# Engineering a nanobody against a Floricoccus transcobalamin-like protein

The target is the transcobalamin-like C-terminal domain-containing protein from Floricoccus.

Target sequence: MKKKITLTLSLFLVISLVACSNKKSEPDKHKEETGKVNLTVKFDEKNTKEFKDIPINADSTVITVLREKVQVEESKGFITAIDGVKQDESANKFWLYKLNGEMANKGAGEQELKDGDKIYFELGSM

Starting nanobody, numbered sequentially along the chain: DVQLVESGGGLVQPGGSLRLSCAASESISNFLAIAWYRQGPGEQRELVAVIFYNGYTNYADSVKGRFTISRDNAKNMVYLLMSNLRPEDTAVYYCNRGGEEPWGQGTQVTVSS

All structures and binding effects described here are computed predictions, and none is an experimental finding.

## 1. Positions 52 and 97

The first mutant swaps binder phenylalanine 52 to methionine and arginine 97 to tyrosine. In the template (the best design so far, initially the starting nanobody), Phe52 in CDR2 rests on target Phe78, Phe94 and Met126, while Arg97 in CDR3 hydrogen-bonds to the target's Asn105 backbone.

This mutant is predicted to bind far less avidly than the template. No reliable pose emerges, so the loss of aromatic packing is only a plausible cause.

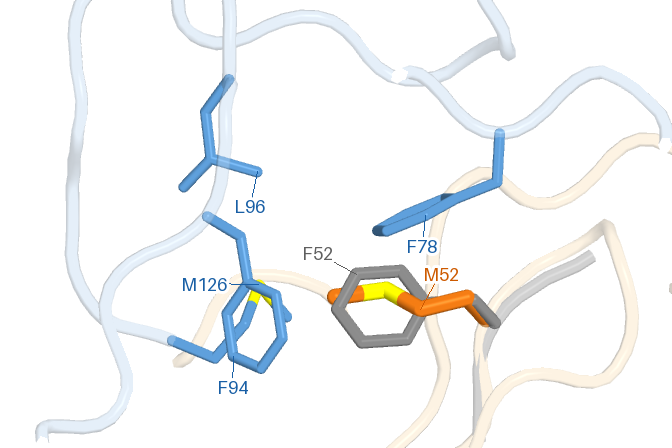
Phenylalanine 52 to methionine, overlaid on the template pose, with the old side chain gray, the new one orange and target Phe78, Phe94 and Met126 blue. Throughout, dashed lines are the polar contacts of just the one model drawn; the text follows the consensus of the predictions, so the two can differ.

## 2. Positions 53 and 54

In CDR2, tyrosine 53 goes to leucine and asparagine 54 to lysine. Tyr53 hydrogen-bonds to the target's Gly77 backbone and lies against Gly107; Asn54 touches target Phe78.

Under these swaps, predicted affinity moves downward. The binder's placement is uncertain, though leucine may cover the glycines less well than a flat ring.

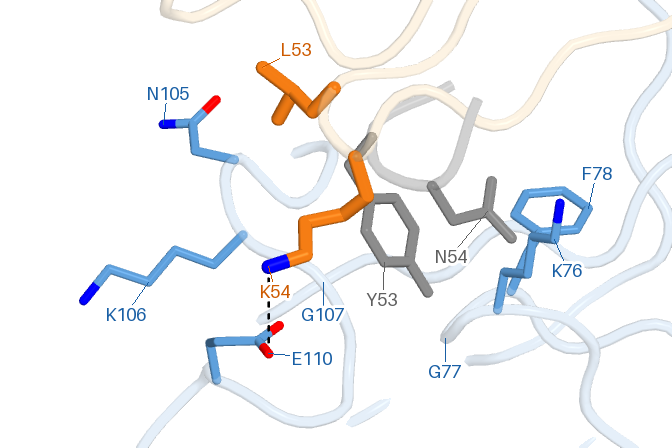
Tyrosine 53 to leucine and asparagine 54 to lysine, near target Gly77, Phe78 and Gly107.

## 3. Positions 52 and 54

This mutant takes phenylalanine 52 to tyrosine and asparagine 54 to lysine. Both original residues lean on target Phe78.

Per the model, binding moves sharply downward, and no dependable pose remains. An added hydroxyl may suit the hydrophobic patch poorly, but the lysine could share the blame.

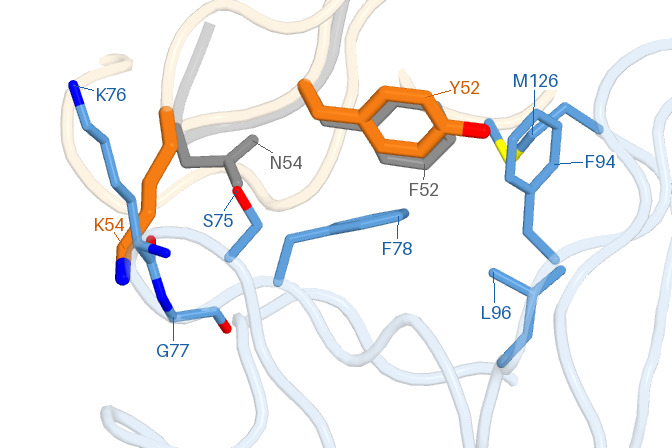
Phenylalanine 52 to tyrosine and asparagine 54 to lysine, overlaid on the template pose near target Phe78 and Phe94.

## 4. Positions 52 and 53

Here phenylalanine 52 goes to glutamine and tyrosine 53 to lysine, replacing the rings that meet the target's hydrophobic patch and its Gly77 and Gly107.

With these swaps on the binder, computed affinity is greatly decreased. The complex is poorly defined; flexible polar chains presumably make weak substitutes for aromatic surfaces.

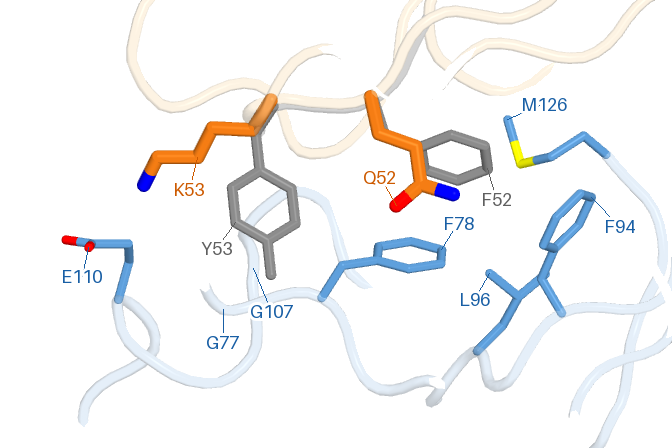
Phenylalanine 52 to glutamine and tyrosine 53 to lysine, overlaid on the template pose near target Phe78, Phe94 and Gly107.

## 5. Positions 30 and 58

The swaps are asparagine 30 to serine in CDR1 and asparagine 58 to tyrosine in CDR2. Asn30 touches target Glu110, while Asn58 hydrogen-bonds to the target's Glu89 backbone and contacts Phe94.

What the pair does is reduce predicted binding. Tyrosine may be too long to keep that hydrogen bond, but there is no trustworthy pose to check.

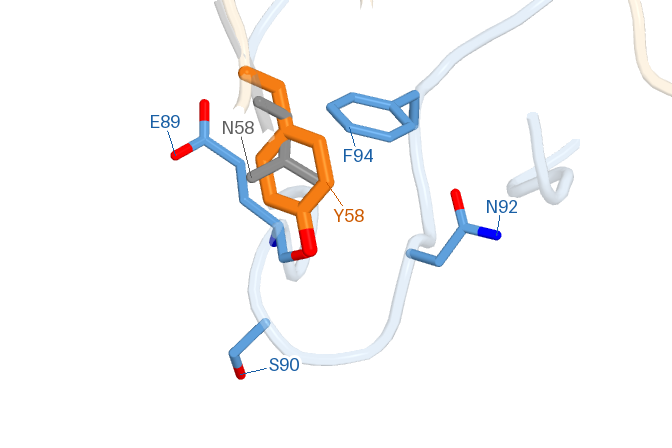
Asparagine 58 to tyrosine, near target Glu89, Asn92 and Phe94.

## 6. Positions 30 and 99

This mutant changes asparagine 30 to glutamine and glycine 99 to arginine. Asn30 sits against target Glu110; Gly99, in CDR3, has no lasting contact.

The mutant is predicted to bind more avidly and becomes the template. Arg99 lies against target Met126 and hydrogen-bonds to its backbone, whereas Gln30 only grazes target Asn105 and Lys106. Met126 also gains binder Leu47 as a neighbor and loses Phe52. Arginine's reach looks the likelier source of the gain, although neither swap is tested alone.

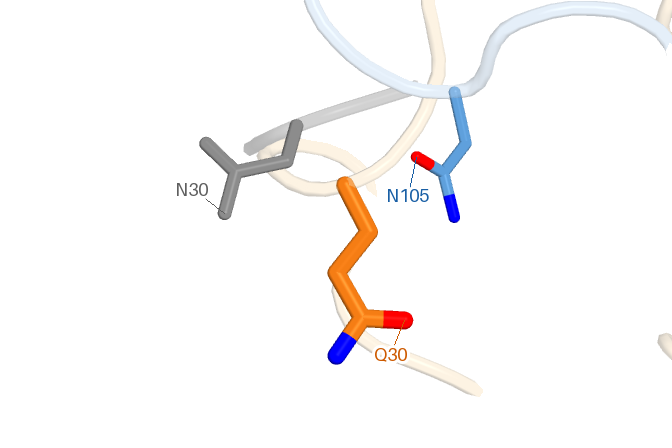
Asparagine 30 to glutamine near target Asn105, with the old binder overlaid on the new pose.

## 7. Positions 50 and 100

Valine 50 goes to glutamine in CDR2, and glutamate 100 to isoleucine in CDR3. Val50 rests on target Met126, and Glu100 brushes target Met103.

Under these swaps, modelled affinity falls. Gln50 still meets Met126, but Ile100 finds no steady partner. Binder Leu47 leaves target Asn92 and Met126, and binder Asn58 loses its backbone bond to Glu89. A longer, polar residue at 50 may unsettle the surrounding packing.

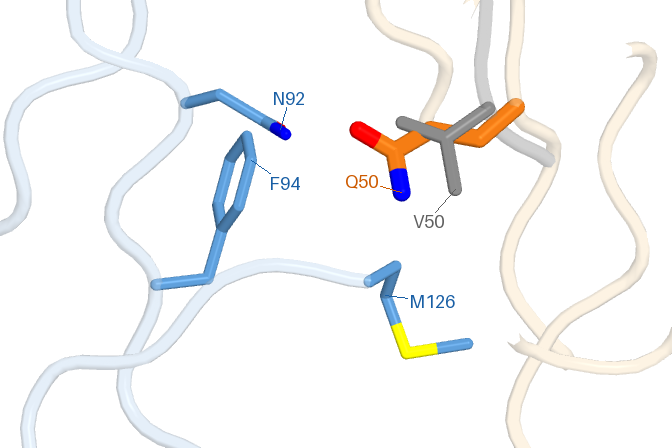
Valine 50 to glutamine, near target Asn92, Phe94 and Met126.

## 8. Positions 56 and 98

The swaps are tyrosine 56 to tryptophan in CDR2 and glycine 98 to tyrosine in CDR3. Tyr56 contacts target Phe78 and hydrogen-bonds to Gln87 and Glu89; Gly98 just reaches target Met126.

Per the model, binding moves steeply downward, with no convincing pose. Either the missing hydroxyl at 56 or the added bulk could be responsible.

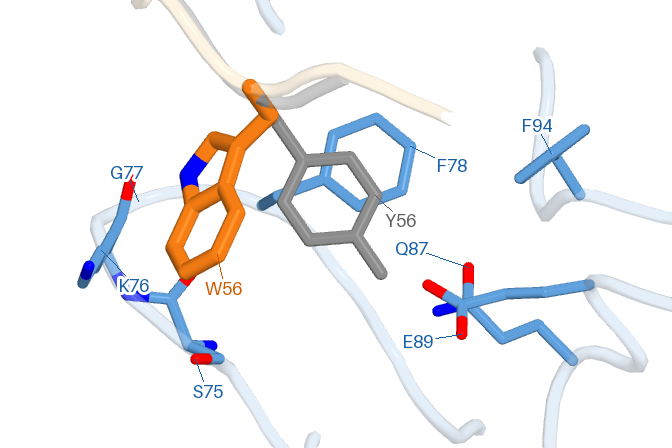
Tyrosine 56 to tryptophan, overlaid on the template pose near target Phe78, Gln87 and Glu89.

## 9. Positions 32 and 57

Leucine 32 goes to glutamine in CDR1, and threonine 57 to isoleucine in CDR2. Leu32 touches target Lys106, while Thr57 has no steady contact.

With these swaps, computed affinity is increased, and both enter the template. Gln32 contacts target Leu96 and Tyr97 and hydrogen-bonds to the Tyr97 and Ala104 backbones, and binder Tyr53 picks up target Phe78. The amide may help by satisfying exposed backbone groups, though Ile57, still out of contact, could act indirectly.

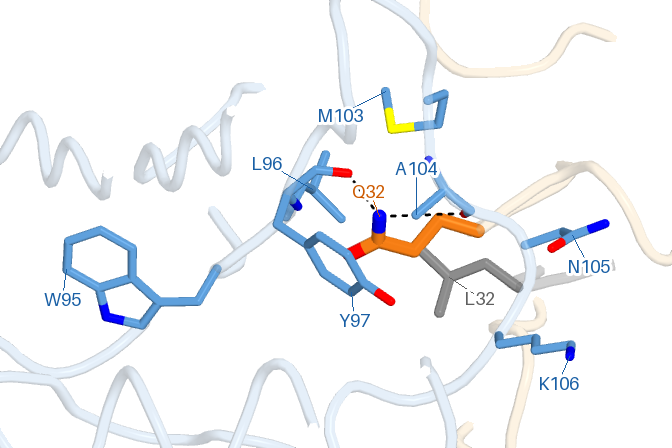
Leucine 32 to glutamine, near target Leu96, Tyr97 and Ala104.

## 10. Positions 33 and 52

This mutant takes alanine 33 to asparagine and phenylalanine 52 to valine. Ala33, in CDR1, skims target Met126, and Phe52 meets target Phe78 and Phe94.

The effect is to cut predicted binding severely. No reliable complex forms; valine may be too short for the patch, or asparagine too polar for its edge.

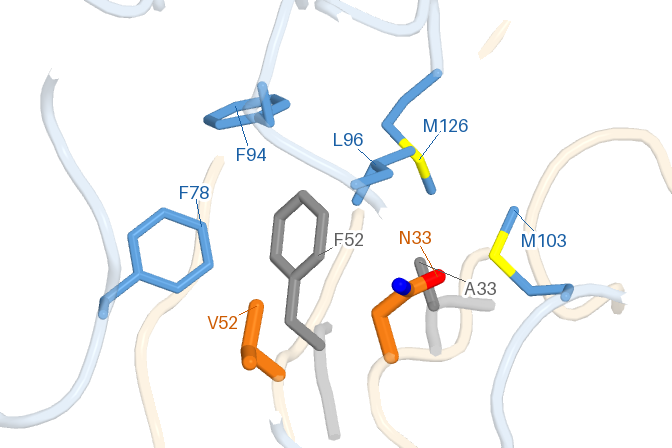
Alanine 33 to asparagine and phenylalanine 52 to valine, near target Phe78, Phe94 and Met126.

## 11. Positions 29 and 54

Serine 29 goes to arginine and asparagine 54 to tryptophan. Ser29, in CDR1, has no regular partner, while Asn54 touches target Phe78.

This mutant is predicted to bind less avidly than the template. Arg29 scarcely reaches target Asn105. Trp54 keeps Phe78, but binder Tyr53 loses it, and binder Tyr56 loses its bond to Gln87, suggesting that the large ring displaces its neighbors.

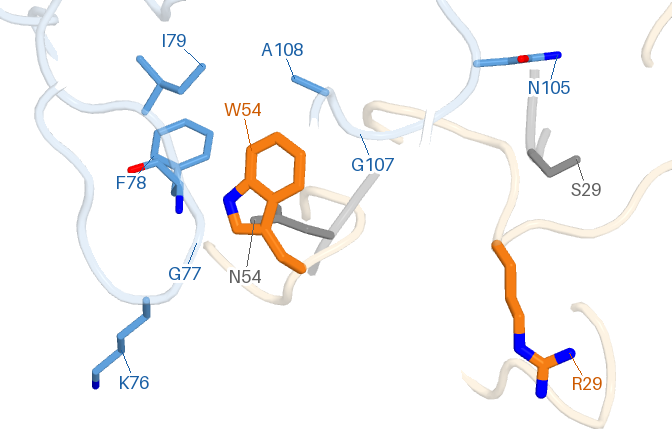
Serine 29 to arginine and asparagine 54 to tryptophan, near target Phe78 and Asn105.

## 12. Positions 30 and 32

The swaps are glutamine 30 to serine and glutamine 32 back to leucine. Gln30 grazes target Asn105, and Gln32 bonds to the target's Tyr97 and Ala104 backbones.

Under these swaps, predicted affinity hardly moves, so the template stays. Ser30 makes only glancing contact. Leu32 lies against target Ala104 and Asn105, bonding to the latter backbone to backbone. Such a bond needs no polar side chain, which may explain why glutamine is replaceable.

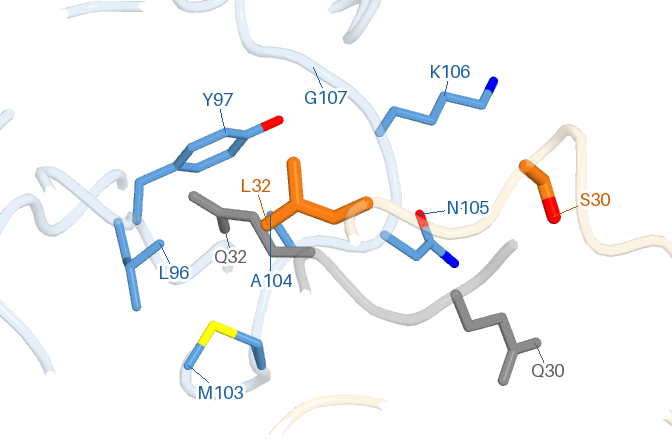
Glutamine 30 to serine and glutamine 32 to leucine, near target Tyr97, Ala104 and Asn105.

## 13. Positions 31 and 53

Phenylalanine 31 goes to leucine and tyrosine 53 to tryptophan. Phe31, in CDR1, brushes target Asn105, while Tyr53 rests on target Phe78 and Gly107.

Per the model, binding moves upward, and this mutant becomes the template. Leu31 remains peripheral, but Trp53 spreads across target Gly77, Gly107, Gly109 and Glu110. Glycines leave the backbone exposed, which probably suits a broad indole ring, although Leu31 may also contribute.

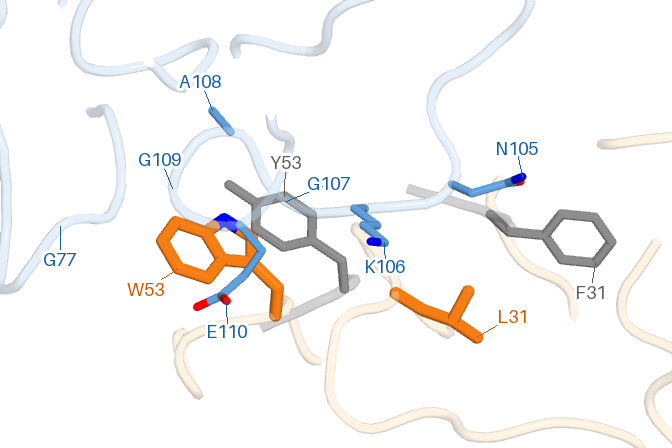
Phenylalanine 31 to leucine and tyrosine 53 to tryptophan, near target Gly77, Gly107, Gly109 and Glu110.

## 14. Positions 52 and 99

This mutant changes phenylalanine 52 to leucine and arginine 99 to proline. Phe52 contacts target Phe78 and Phe94, and Arg99 bonds to the target's Met126 backbone.

With these swaps, computed affinity is greatly decreased. Leu52 still reaches both rings, and Pro99 touches target Ser125 and Met126 but cannot donate a hydrogen bond. Binder Tyr56 also loses its bond to Gln87. Lost bonds and poorer aromatic packing may both matter.

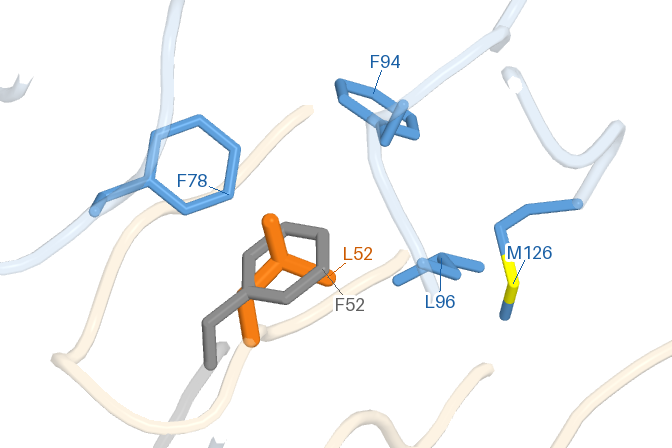
Phenylalanine 52 to leucine, near target Phe78, Phe94 and Met126.

## 15. Positions 55 and 100

Glycine 55 goes to aspartate and glutamate 100 to glutamine. Gly55, in CDR2, has no lasting contact, while Glu100 now lies against target Met103.

What these swaps do is boost predicted binding, and both join the template. Asp55 has no steady partner, and Gln100 only skims Met103. Binder Phe52 regains target Met126, but other contacts lapse, so the interface offers no clear explanation.

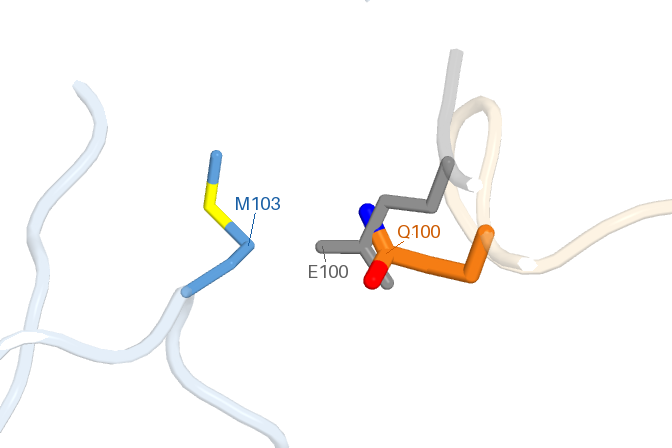
Glutamate 100 to glutamine, near target Met103.

## 16. Positions 52 and 97

The swaps are phenylalanine 52 to valine and arginine 97 to tyrosine. Phe52 meets target Phe78, Phe94 and Met126, and Arg97 hydrogen-bonds to target Asn105.

This mutant is expected to bind far less avidly than the template. Val52 keeps both phenylalanines but loses Met126, Tyr97 makes only faint contacts, and binder Tyr56 loses its bond to Gln87. An underfilled patch and missing polar anchors are plausible causes.

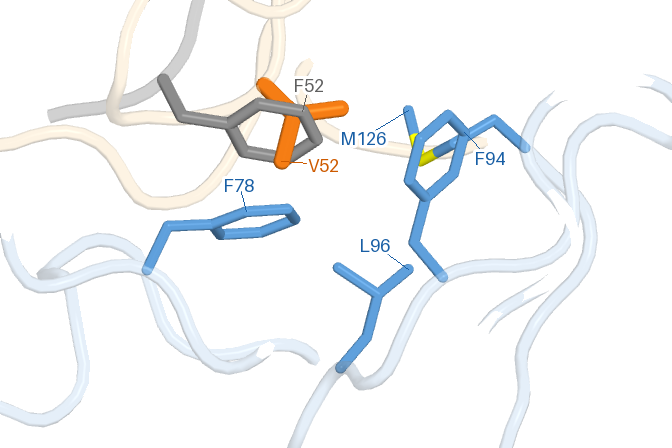
Phenylalanine 52 to valine, near target Phe78, Phe94 and Met126.

## 17. Positions 30 and 56

Glutamine 30 goes to asparagine and tyrosine 56 to arginine. Gln30 now hydrogen-bonds to target Glu110 and, backbone to backbone, Gly107. Tyr56 touches target Ser75 and Phe78 and bonds to Gln87 and Glu89.

Under these swaps, modelled affinity drops steeply. The shorter Asn30 keeps Gly107 but loses Glu110. Arg56 retains Phe78 and forms a salt bridge with Glu89, which apparently cannot make up for the lost contacts.

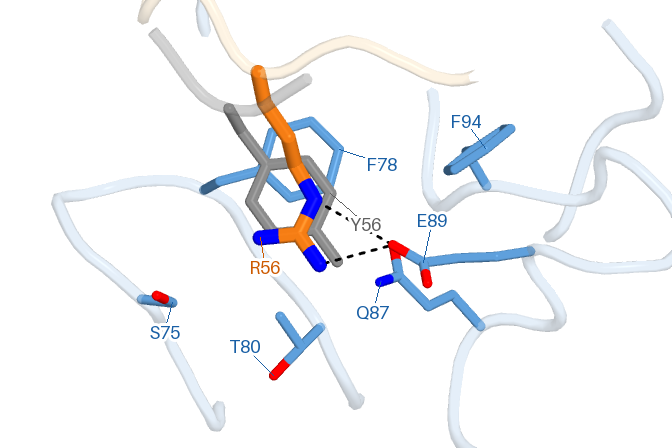
Tyrosine 56 to arginine, near target Phe78, Gln87 and Glu89.

## 18. Positions 32 and 56

This mutant takes glutamine 32 to valine and tyrosine 56 to asparagine. Gln32 now touches target Lys106 and Gly107 and shares a backbone bond with Asn105; Tyr56 spans target Ser75, Phe78, Gln87 and Glu89.

Per the model, binding moves far downward. Val32 preserves the backbone bond, but Asn56 merely brushes Phe78, and binder Gln30 loses its bond to Gly107. Asparagine is probably too short to stand in for tyrosine, though valine may add to the loss.

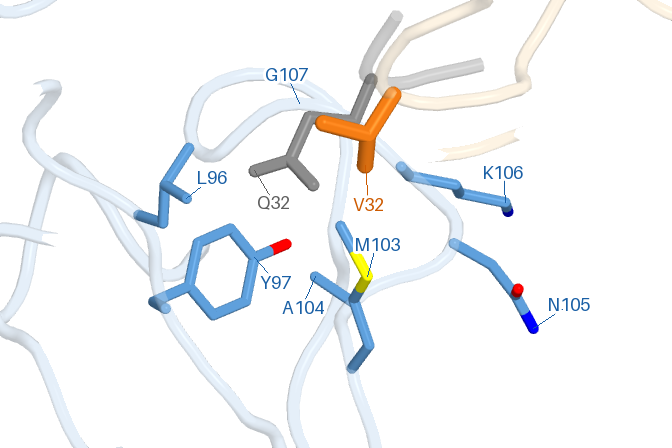
Glutamine 32 to valine, near target Ala104, Asn105 and Lys106.

## 19. Positions 52 and 56

Phenylalanine 52 goes to proline and tyrosine 56 to phenylalanine. Both original rings contact target Phe78, and Tyr56 also bonds to target Gln87 and Glu89.

The effect is to reduce predicted binding greatly, leaving no credible pose. Proline may distort CDR2, and phenylalanine lacks tyrosine's hydroxyl; their effects cannot be separated.

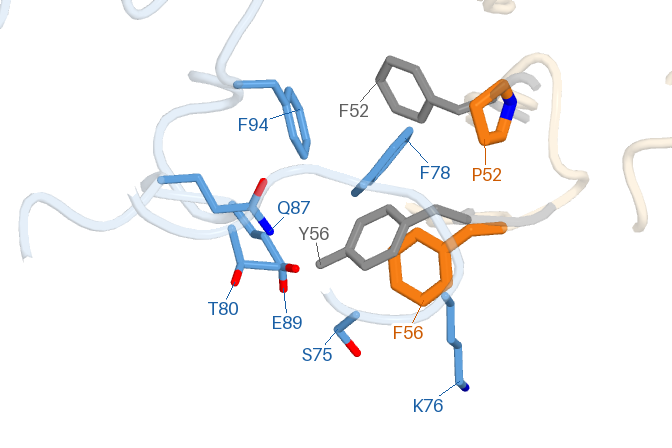
Phenylalanine 52 to proline and tyrosine 56 to phenylalanine, near target Phe78, Gln87, Glu89 and Phe94.

## What the target wants from a binder

The best design is mutant 15, predicted to bind far better than the starting nanobody and with a confidently modelled interface. It carries Gln30, Leu31, Gln32, Trp53, Asp55, Ile57, Arg99 and Gln100.

Final sequence: DVQLVESGGGLVQPGGSLRLSCAASESISQLQAIAWYRQGPGEQRELVAVIFWNDYINYADSVKGRFTISRDNAKNMVYLLMSNLRPEDTAVYYCNRGRQEPWGQGTQVTVSS

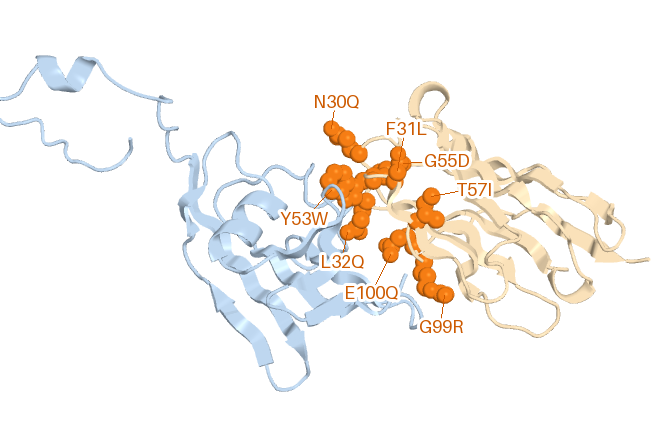
The final complex, with the target pale blue, the binder pale orange and side chains that differ from the start as orange spheres.

The predictions favor an aromatic core in the binder's CDR2. Phe52 fills the hydrophobic patch of target Phe78, Phe94 and Met126, and Trp53 covers the glycine-rich loops. Tyr56 offers a ring to target Phe78 and hydrogen bonds to Gln87 and Glu89.

Around this core, they favor compact asparagines at binder positions 54 and 58, small nonpolar residues at 33 and 50, and arginines at 97 and 99 that reach target Asn105 and Met126. CDR1 adds backbone hydrogen bonds through positions 30 and 32, where the side chains appear more negotiable.

They argue most strongly against replacing Phe52 or Tyr56, since every mutant that does so fares far worse, even with a similar side chain. Leucine or lysine at 53 and long or bulky residues at 54 and 58 also look unfavorable. Because all swaps come in pairs, each single-position preference remains an inference.